Engineer: The target is a PilZ domain-containing protein from Myxococcia, possibly just one domain of it.

Target sequence: MPIRKEKWTLLQVPVTLEASRATHRLASIFVSPGGVFVPGSLVLEAGQPVVVRFAVDGRAIVAHTEVRRALSLDEAAARGVDPSTAGVELRLVRMEGDGSQVLAEHIRKVIMESGGPDG

Starting nanobody, numbered sequentially rather than by an antibody scheme: QVQLVESGGGLVQPGGSLRLSCAASGFTLSDYESSWVRQAPGEGFEWVSSITSGGTIYDGDSAKGRFTTSRDDAKNTLYLQMSNLQPEDTGVYYCATLRFLGFYYGEKSWGQGTQVTVSS

Predicted complex (target, then binder):
Amino acid sequence: MPIRKEKWTLLQVPVTLEASRATHRLASIFVSPGGVFVPGSLVLEAGQPVVVRFAVDGRAIVAHTEVRRALSLDEAAARGVDPSTAGVELRLVRMEGDGSQVLAEHIRKVIMESGGPDG
Amino acid sequence: QVQLVESGGGLVQPGGSLRLSCAASGFTLSDYESSWVRQAPGEGFEWVSSITSGGTIYDGDSAKGRFTTSRDDAKNTLYLQMSNLQPEDTGVYYCATLRFLGFYYGEKSWGQGTQVTVSS
């Protein structure tokens, strides 16, 4: 019986991260019901607030987050872990407007349309 | 042991209505998030709707305004009431369950599907 576990859903949309006085523009992020993961070399401090802006299905999402943890590529190498785990994990604090509903619908669409009844 | 069985499909004229059922056995349906998903011939899967263990309903674009998802805990059964059916609603309709564990999705289970054909 196949087992499939997914923590993250890839969103390939333009994303803006507003962190302190810096703005970062990304072509994609990973999302879950409780957070955002940004792989790669971006370095932010744990506990730092970050506003994440993007759109799904033509609807704007504004998520207020805080950095849960950050792991640089150098830190990943030093710990002997997979470099693809390097990045920033953001914990969702709150969504503006109906953003939670909009994202919840989109995530379900992505999850339920990516698998099938093959067992 | 764990089983999901869809029923209630059939041939209906445009504008018609159908109620699909998904009977669960071997587990308690309300402990899981349950979804309706459909597949038209030669197409990928389309998410129709979901109901959480707590009873919150999320509708995909195809369901909004026309389809109603519900769950009868006493009968351990998920329902999809479809109205104003159109030819583009033709396809195999599946129910699926998954365990939603905080920030993670668990393993999905699927039924065998039931055919809905909307044709004049």

Analyst: All the structures and binding effects we discuss are computed predictions, not measurements.

Engineer: The first candidate has G106L and K108I in the binder's CDR3. Gly106 has no steady contact, while Lys108 hydrogen-bonds to the backbone of target Ile111 and rests against Met112. Is this variant predicted to bind worse than the starting design?

Analyst: Yes, far worse, and no reliable pose emerges. Isoleucine cannot make lysine's side-chain hydrogen bond, which may matter, though the mutations come together. The starting design remains the current lead.

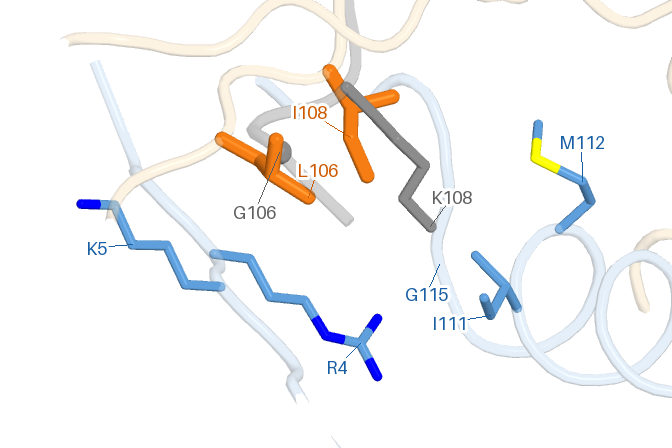
Overlay of G106L and K108I near target Arg4, Ile111 and Met112, with old side chains gray, new ones orange and target residues blue. In every panel, a dashed line is a polar contact in that particular model; the text counts only contacts that most of the models share.

Engineer: I'm planning Y104P with G106L, both in CDR3. Tyr104 lies against target Lys7, and Gly106 has no lasting partner. What happens to predicted binding?

Analyst: It increases, and this becomes the current lead. The pose shifts: Pro104 and Leu106 form backbone-to-backbone hydrogen bonds with target Trp8 and Glu6, respectively, and the leucine packs along Glu6, Lys7 and Trp8. Proline for tyrosine and leucine for flexible glycine may set the loop up to pair with this target strand. G106L also appears in the first candidate, so its effect seems to depend on its neighbours.

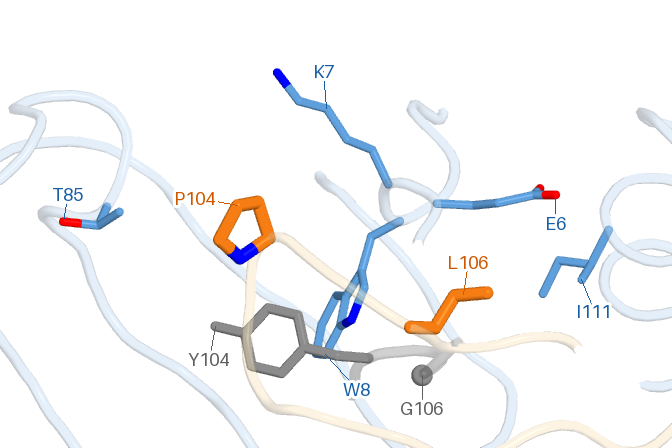
Overlay of Y104P and G106L near target Glu6, Lys7 and Trp8.

Engineer: In CDR3, Phe103 now nestles against target Trp8, Phe30 and Phe37. Tyr105 touches Lys7, and its backbone hydrogen-bonds to Trp8. Do F103Y and Y105F make a weaker predicted binder?

Analyst: Yes, much weaker, with no dependable pose. One ring gains a hydroxyl and the other loses one. A polar group may fit poorly in that aromatic cluster, but either mutation could be responsible.

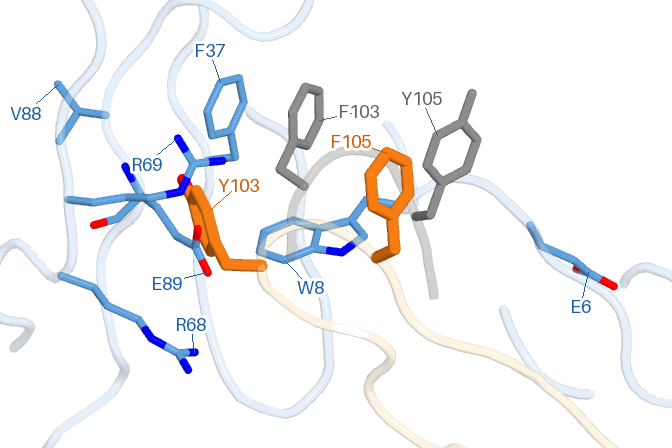
Overlay of F103Y and Y105F near target Trp8, Phe37, Arg69 and Glu89.

Engineer: CDR3's Phe100 leans on target Trp8, and Tyr105 meets Lys7 and Trp8. Is the interaction likely to be reinforced by F100L and Y105R?

Analyst: No, likely badly undermined. Leu100 only grazes target Glu6, Arg105 finds no steady partner, and binder Leu101 loses target Lys5. Arginine may be unwelcome beside the target's lysines.

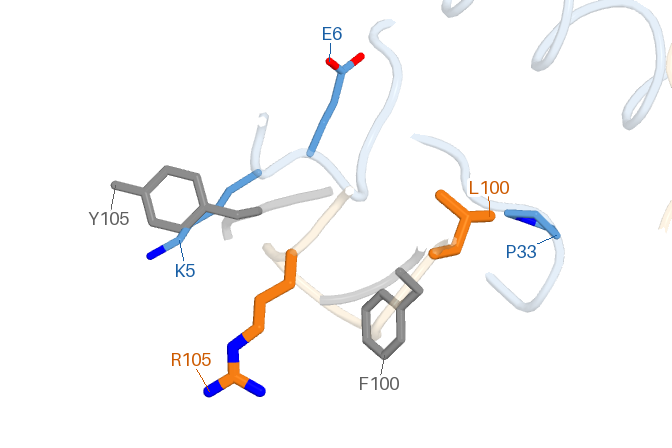
Overlay of F100L and Y105R near target Lys5, Glu6 and Pro33.

Engineer: Binder Leu106 pairs with target Glu6 and packs from there to Trp8, while neighbouring Glu107 touches target Ile3. Do L106R and E107D improve predicted binding?

Analyst: No, they make it far worse, and the model cannot place the binder with confidence. Putting a charge in place of leucine's hydrophobic packing and shortening the next side chain could both unsettle the strand pairing.

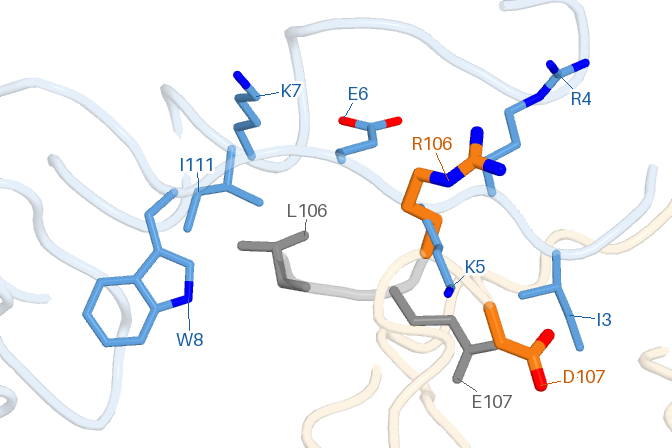
Overlay of L106R and E107D along target Ile3 to Trp8.

Engineer: In CDR3, Leu98 touches Ile111 on the target's helix, and Phe100 touches Trp8. Is the L98F, F100V variant predicted to bind worse than the current lead?

Analyst: No, better, so both mutations carry forward. Phe98 reaches target Pro33, Ile111 and Met112, and Val100 contacts Trp8, Ser32 and Pro33. Binder Leu106 trades Trp8 for Ile111, and Phe103's backbone gains a hydrogen bond to target Glu89. Redistributing bulk may seat the loop better.

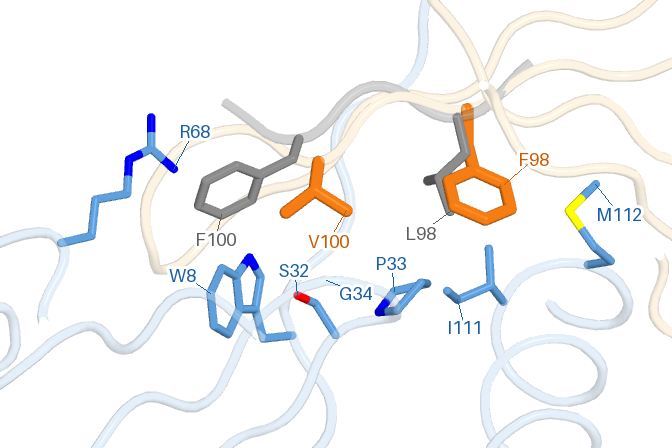
L98F and F100V near target Trp8, Pro33, Ile111 and Met112.

Engineer: I'm planning S50A and Y105R. Ser50 in CDR2 just brushes target Arg108, while Tyr105 lies against Lys5 and Lys7 and keeps its backbone bond to Trp8. What is binding expected to do?

Analyst: It decreases sharply, leaving no trustworthy pose. Both candidates with Arg105 fare badly, consistent with repulsion from those lysines, although neither isolates it.

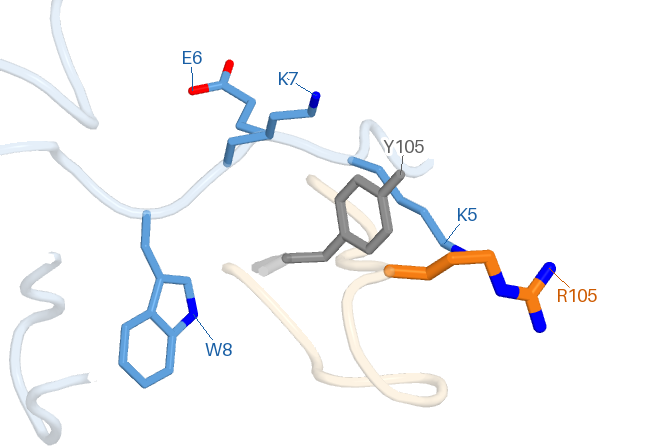
Overlay of Y105R along target Lys5 to Trp8.

Engineer: Binder Val100 touches target Trp8, Ser32 and Pro33, and Leu101's backbone hydrogen-bonds to Trp8. Do V100Q and L101V weaken predicted binding?

Analyst: No, it is essentially unchanged, and the current lead stays. Gln100 hydrogen-bonds to target Ser32, Val101 has no steady contact, and binder Trp110 gains a backbone pairing with target Pro2. The new polar contacts may offset the lost ones.

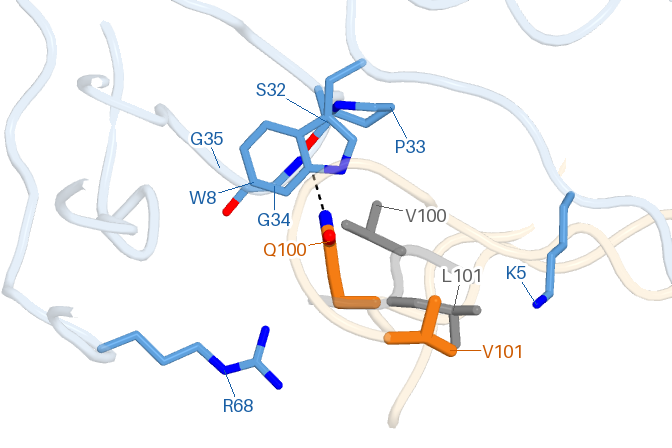
V100Q and L101V near target Trp8, Ser32 and Pro33.

Engineer: CDR2's Tyr58 rests on target Gln101, Ala104 and Arg108, and CDR3's Phe98 on Pro33, Ile111 and Met112. Is the interaction likely to be reinforced by Y58I and the reversion F98L?

Analyst: Yes, likely reinforced, making this the current lead. Ile58 packs against Ala104, Glu105 and Arg108 on the target's helix, Leu98 keeps Pro33 and Ile111, and Leu106 regains Trp8. The compact isoleucine may suit the helix surface, even though binder Asp61 now sits near the like-charged target Glu105. The reversion also suggests Phe98 is dispensable.

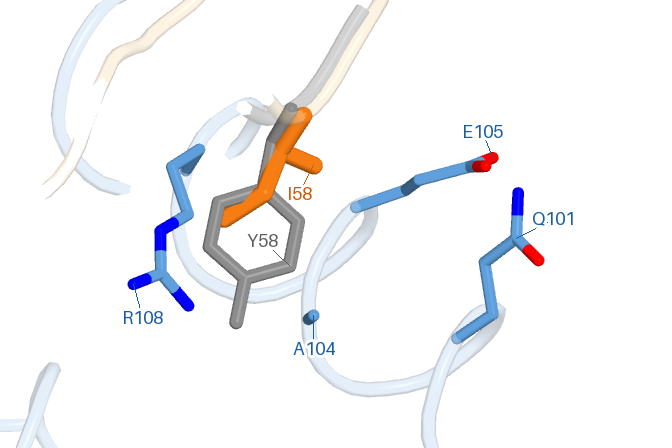
Y58I near target Gln101, Ala104, Glu105 and Arg108.

Engineer: Binder Ser50 hardly reaches target Arg108. Phe103 sits against Trp8, Phe30 and Phe37, its backbone bonded to Arg69 and Glu89. Do S50A and F103W improve predicted binding?

Analyst: No, it becomes far worse, without a credible pose. Tryptophan, like tyrosine earlier, may be too large or polar for that site. But S50A appears in two poor candidates, so it could contribute.

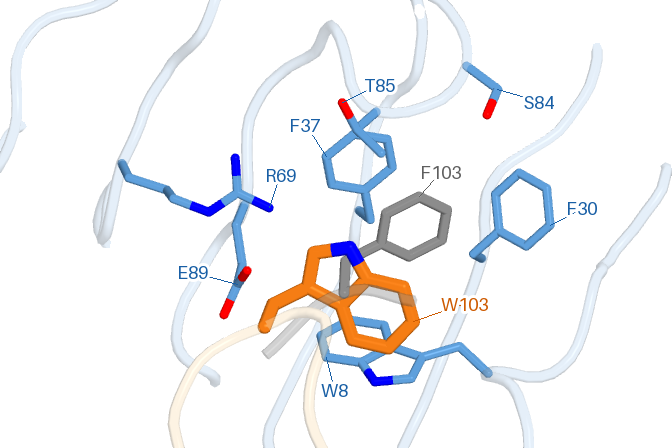
Overlay of F103W near target Trp8, Phe30, Phe37 and Glu89.

Engineer: Asp59 in CDR2 only skims target Glu105, while binder Tyr105 contacts Lys7 and Trp8. Is the D59N, Y105N variant expected to bind worse than the current lead?

Analyst: Yes, far worse, and its placement is uncertain. Removing a negative charge near Glu105 looks harmless, so I suspect the loss of tyrosine's broad ring against Lys7.

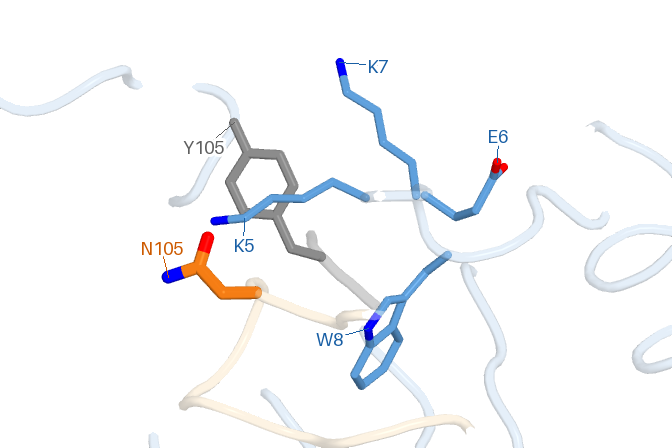
Overlay of Y105N along target Lys5 to Trp8.

Engineer: I'm planning P104R and L106G. Binder Pro104 and Leu106 pair with the backbone of target Trp8 and Glu6, and the leucine also packs on that stretch and Ile111. What happens to predicted binding?

Analyst: It drops steeply, and no reliable pose remains. Both new residues could still make backbone bonds, so the likelier costs are a floppier loop and the missing leucine side chain.

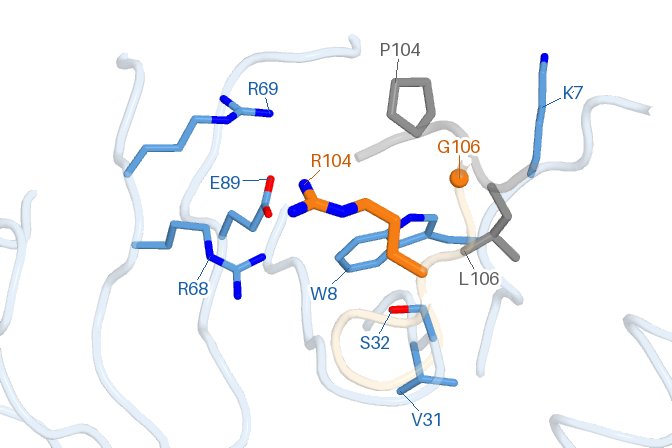
Overlay of P104R and L106G near target Lys7, Trp8, Arg68 and Arg69.

Engineer: In CDR3, Tyr105 meets target Lys7 and Trp8, and Ser109 touches Met1. Do Y105M and S109I make a weaker predicted binder?

Analyst: Yes, much weaker. Met105 contacts target Lys5 instead, and Ile109 has no steady partner. Binder Ile58 and Trp110 also lose target Ala104 and Met112, respectively, suggesting the disturbance spreads to the helix.

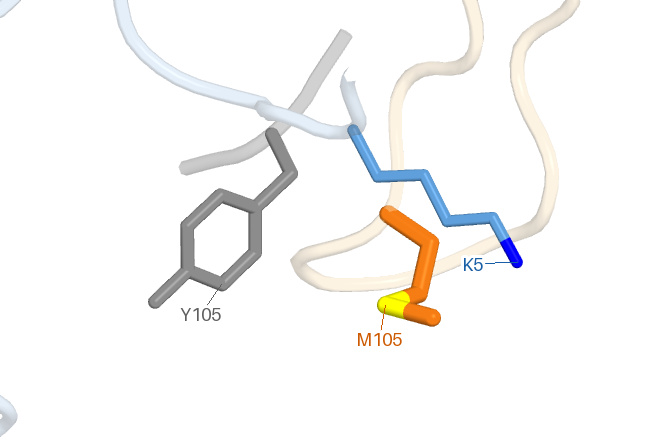
Overlay of Y105M beside target Lys5.

Engineer: CDR2's Ser53 has no lasting contact, and CDR3's Val100 touches target Trp8. Is the interaction likely to be reinforced by S53T and V100F?

Analyst: No, likely undermined. Thr53 still has no steady partner. Phe100 spreads over target Trp8, Ser32, Pro33 and Ile111, but binder Leu98 loses Pro33 and Phe103 loses its bond to Glu89. The ring may displace its neighbours, which fits the earlier gain when valine replaces it.

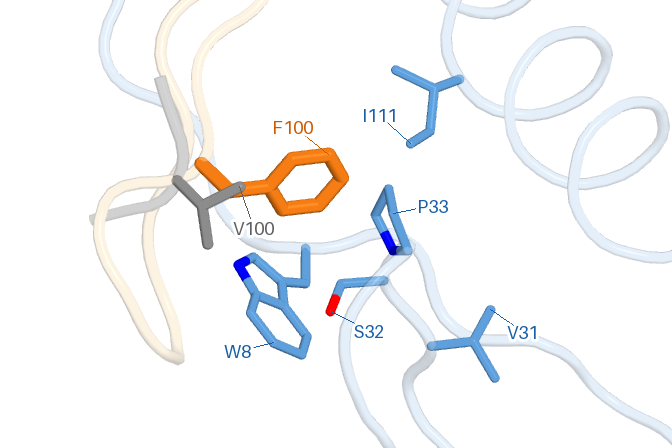
V100F near target Trp8, Ser32, Pro33 and Ile111.

Engineer: Binder Ile58 packs against target Ala104, Glu105 and Arg108, and Glu107 against Ile3. Do I58L and E107F improve predicted binding?

Analyst: No, they make it far worse, with no convincing pose. Position 58 accepts both tyrosine and isoleucine, so replacing the charged glutamate with a ring may be the larger disruption, but that is unproven.

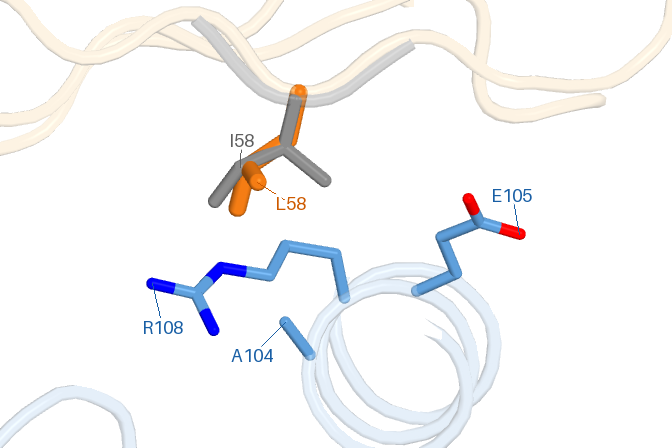
Overlay of I58L near target Ala104, Glu105 and Arg108.

Engineer: CDR1's Ser35 touches target Met112. Binder Leu106 pairs with Glu6 and packs against Glu6, Lys7, Trp8 and Ile111. Is the S35A, L106I variant predicted to bind worse than the current lead?

Analyst: Yes, far worse. Ala35 still touches Met112. Ile106 keeps the backbone bond, Trp8 and Ile111, but no longer packs on Glu6 or Lys7, and binder Lys108 loses Met112. Branching closer to the backbone may spoil the fit, though the lost serine hydroxyl could matter too.

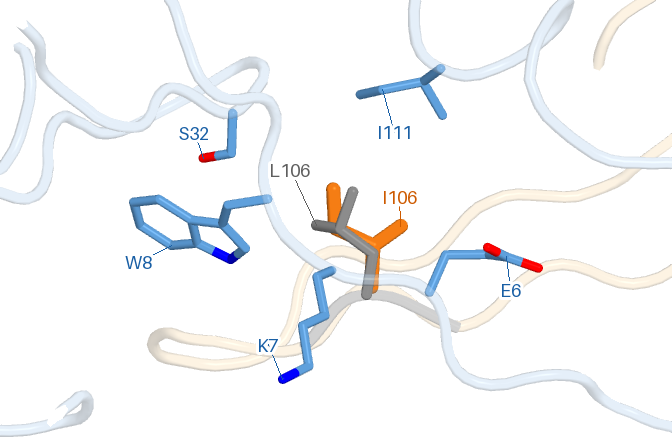
L106I near target Glu6, Lys7, Trp8 and Ile111.

Engineer: Which design comes out best overall?

Analyst: The one carrying Y58I, F100V, Y104P and G106L. It is predicted to bind far better than the start, with a confidently modelled interface.

Final sequence: QVQLVESGGGLVQPGGSLRLSCAASGFTLSDYESSWVRQAPGEGFEWVSSITSGGTIIDGDSAKGRFTTSRDDAKNTLYLQMSNLQPEDTGVYYCATLRVLGFPYLEKSWGQGTQVTVSS

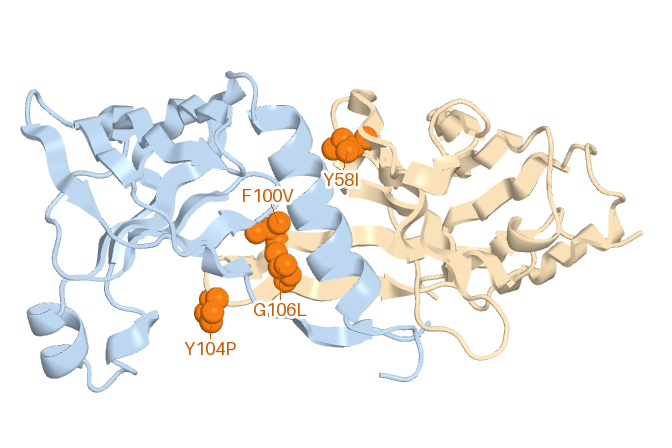
The final complex, with the target pale blue, the binder pale orange and side chains that differ from the start as orange spheres.

Engineer: What does this target want from a binder?

Analyst: The predictions favor a grip on two surfaces. Along the target's N-terminal stretch, binder Pro104, Leu106, Lys108 and Trp110 pair through their backbones with Trp8, Glu6, Arg4 and Pro2, respectively. The preferred CDR3 has rigid proline at 104, tyrosine at 105 against target Lys7, and leucine at 106 reaching from the strand to Ile111. Phenylalanine at 103 meets the target's aromatic cluster, and lysine at 108 forms a salt bridge with Glu6.

On the target's helix, they favor compact, hydrophobic Ile58, with binder Val37, Trp47 and Trp110 around Met112, and Phe45 on the loop beyond. Binder Glu33 and Lys64 form salt bridges with target Arg108 and Glu105, respectively.

They lean against a bulky ring at binder position 100, where valine or glutamine is tolerated, against larger or more polar rings at 103, and against replacing Tyr105, Leu106, Glu107 or Lys108. Since every candidate combines two mutations, these individual preferences remain inferences.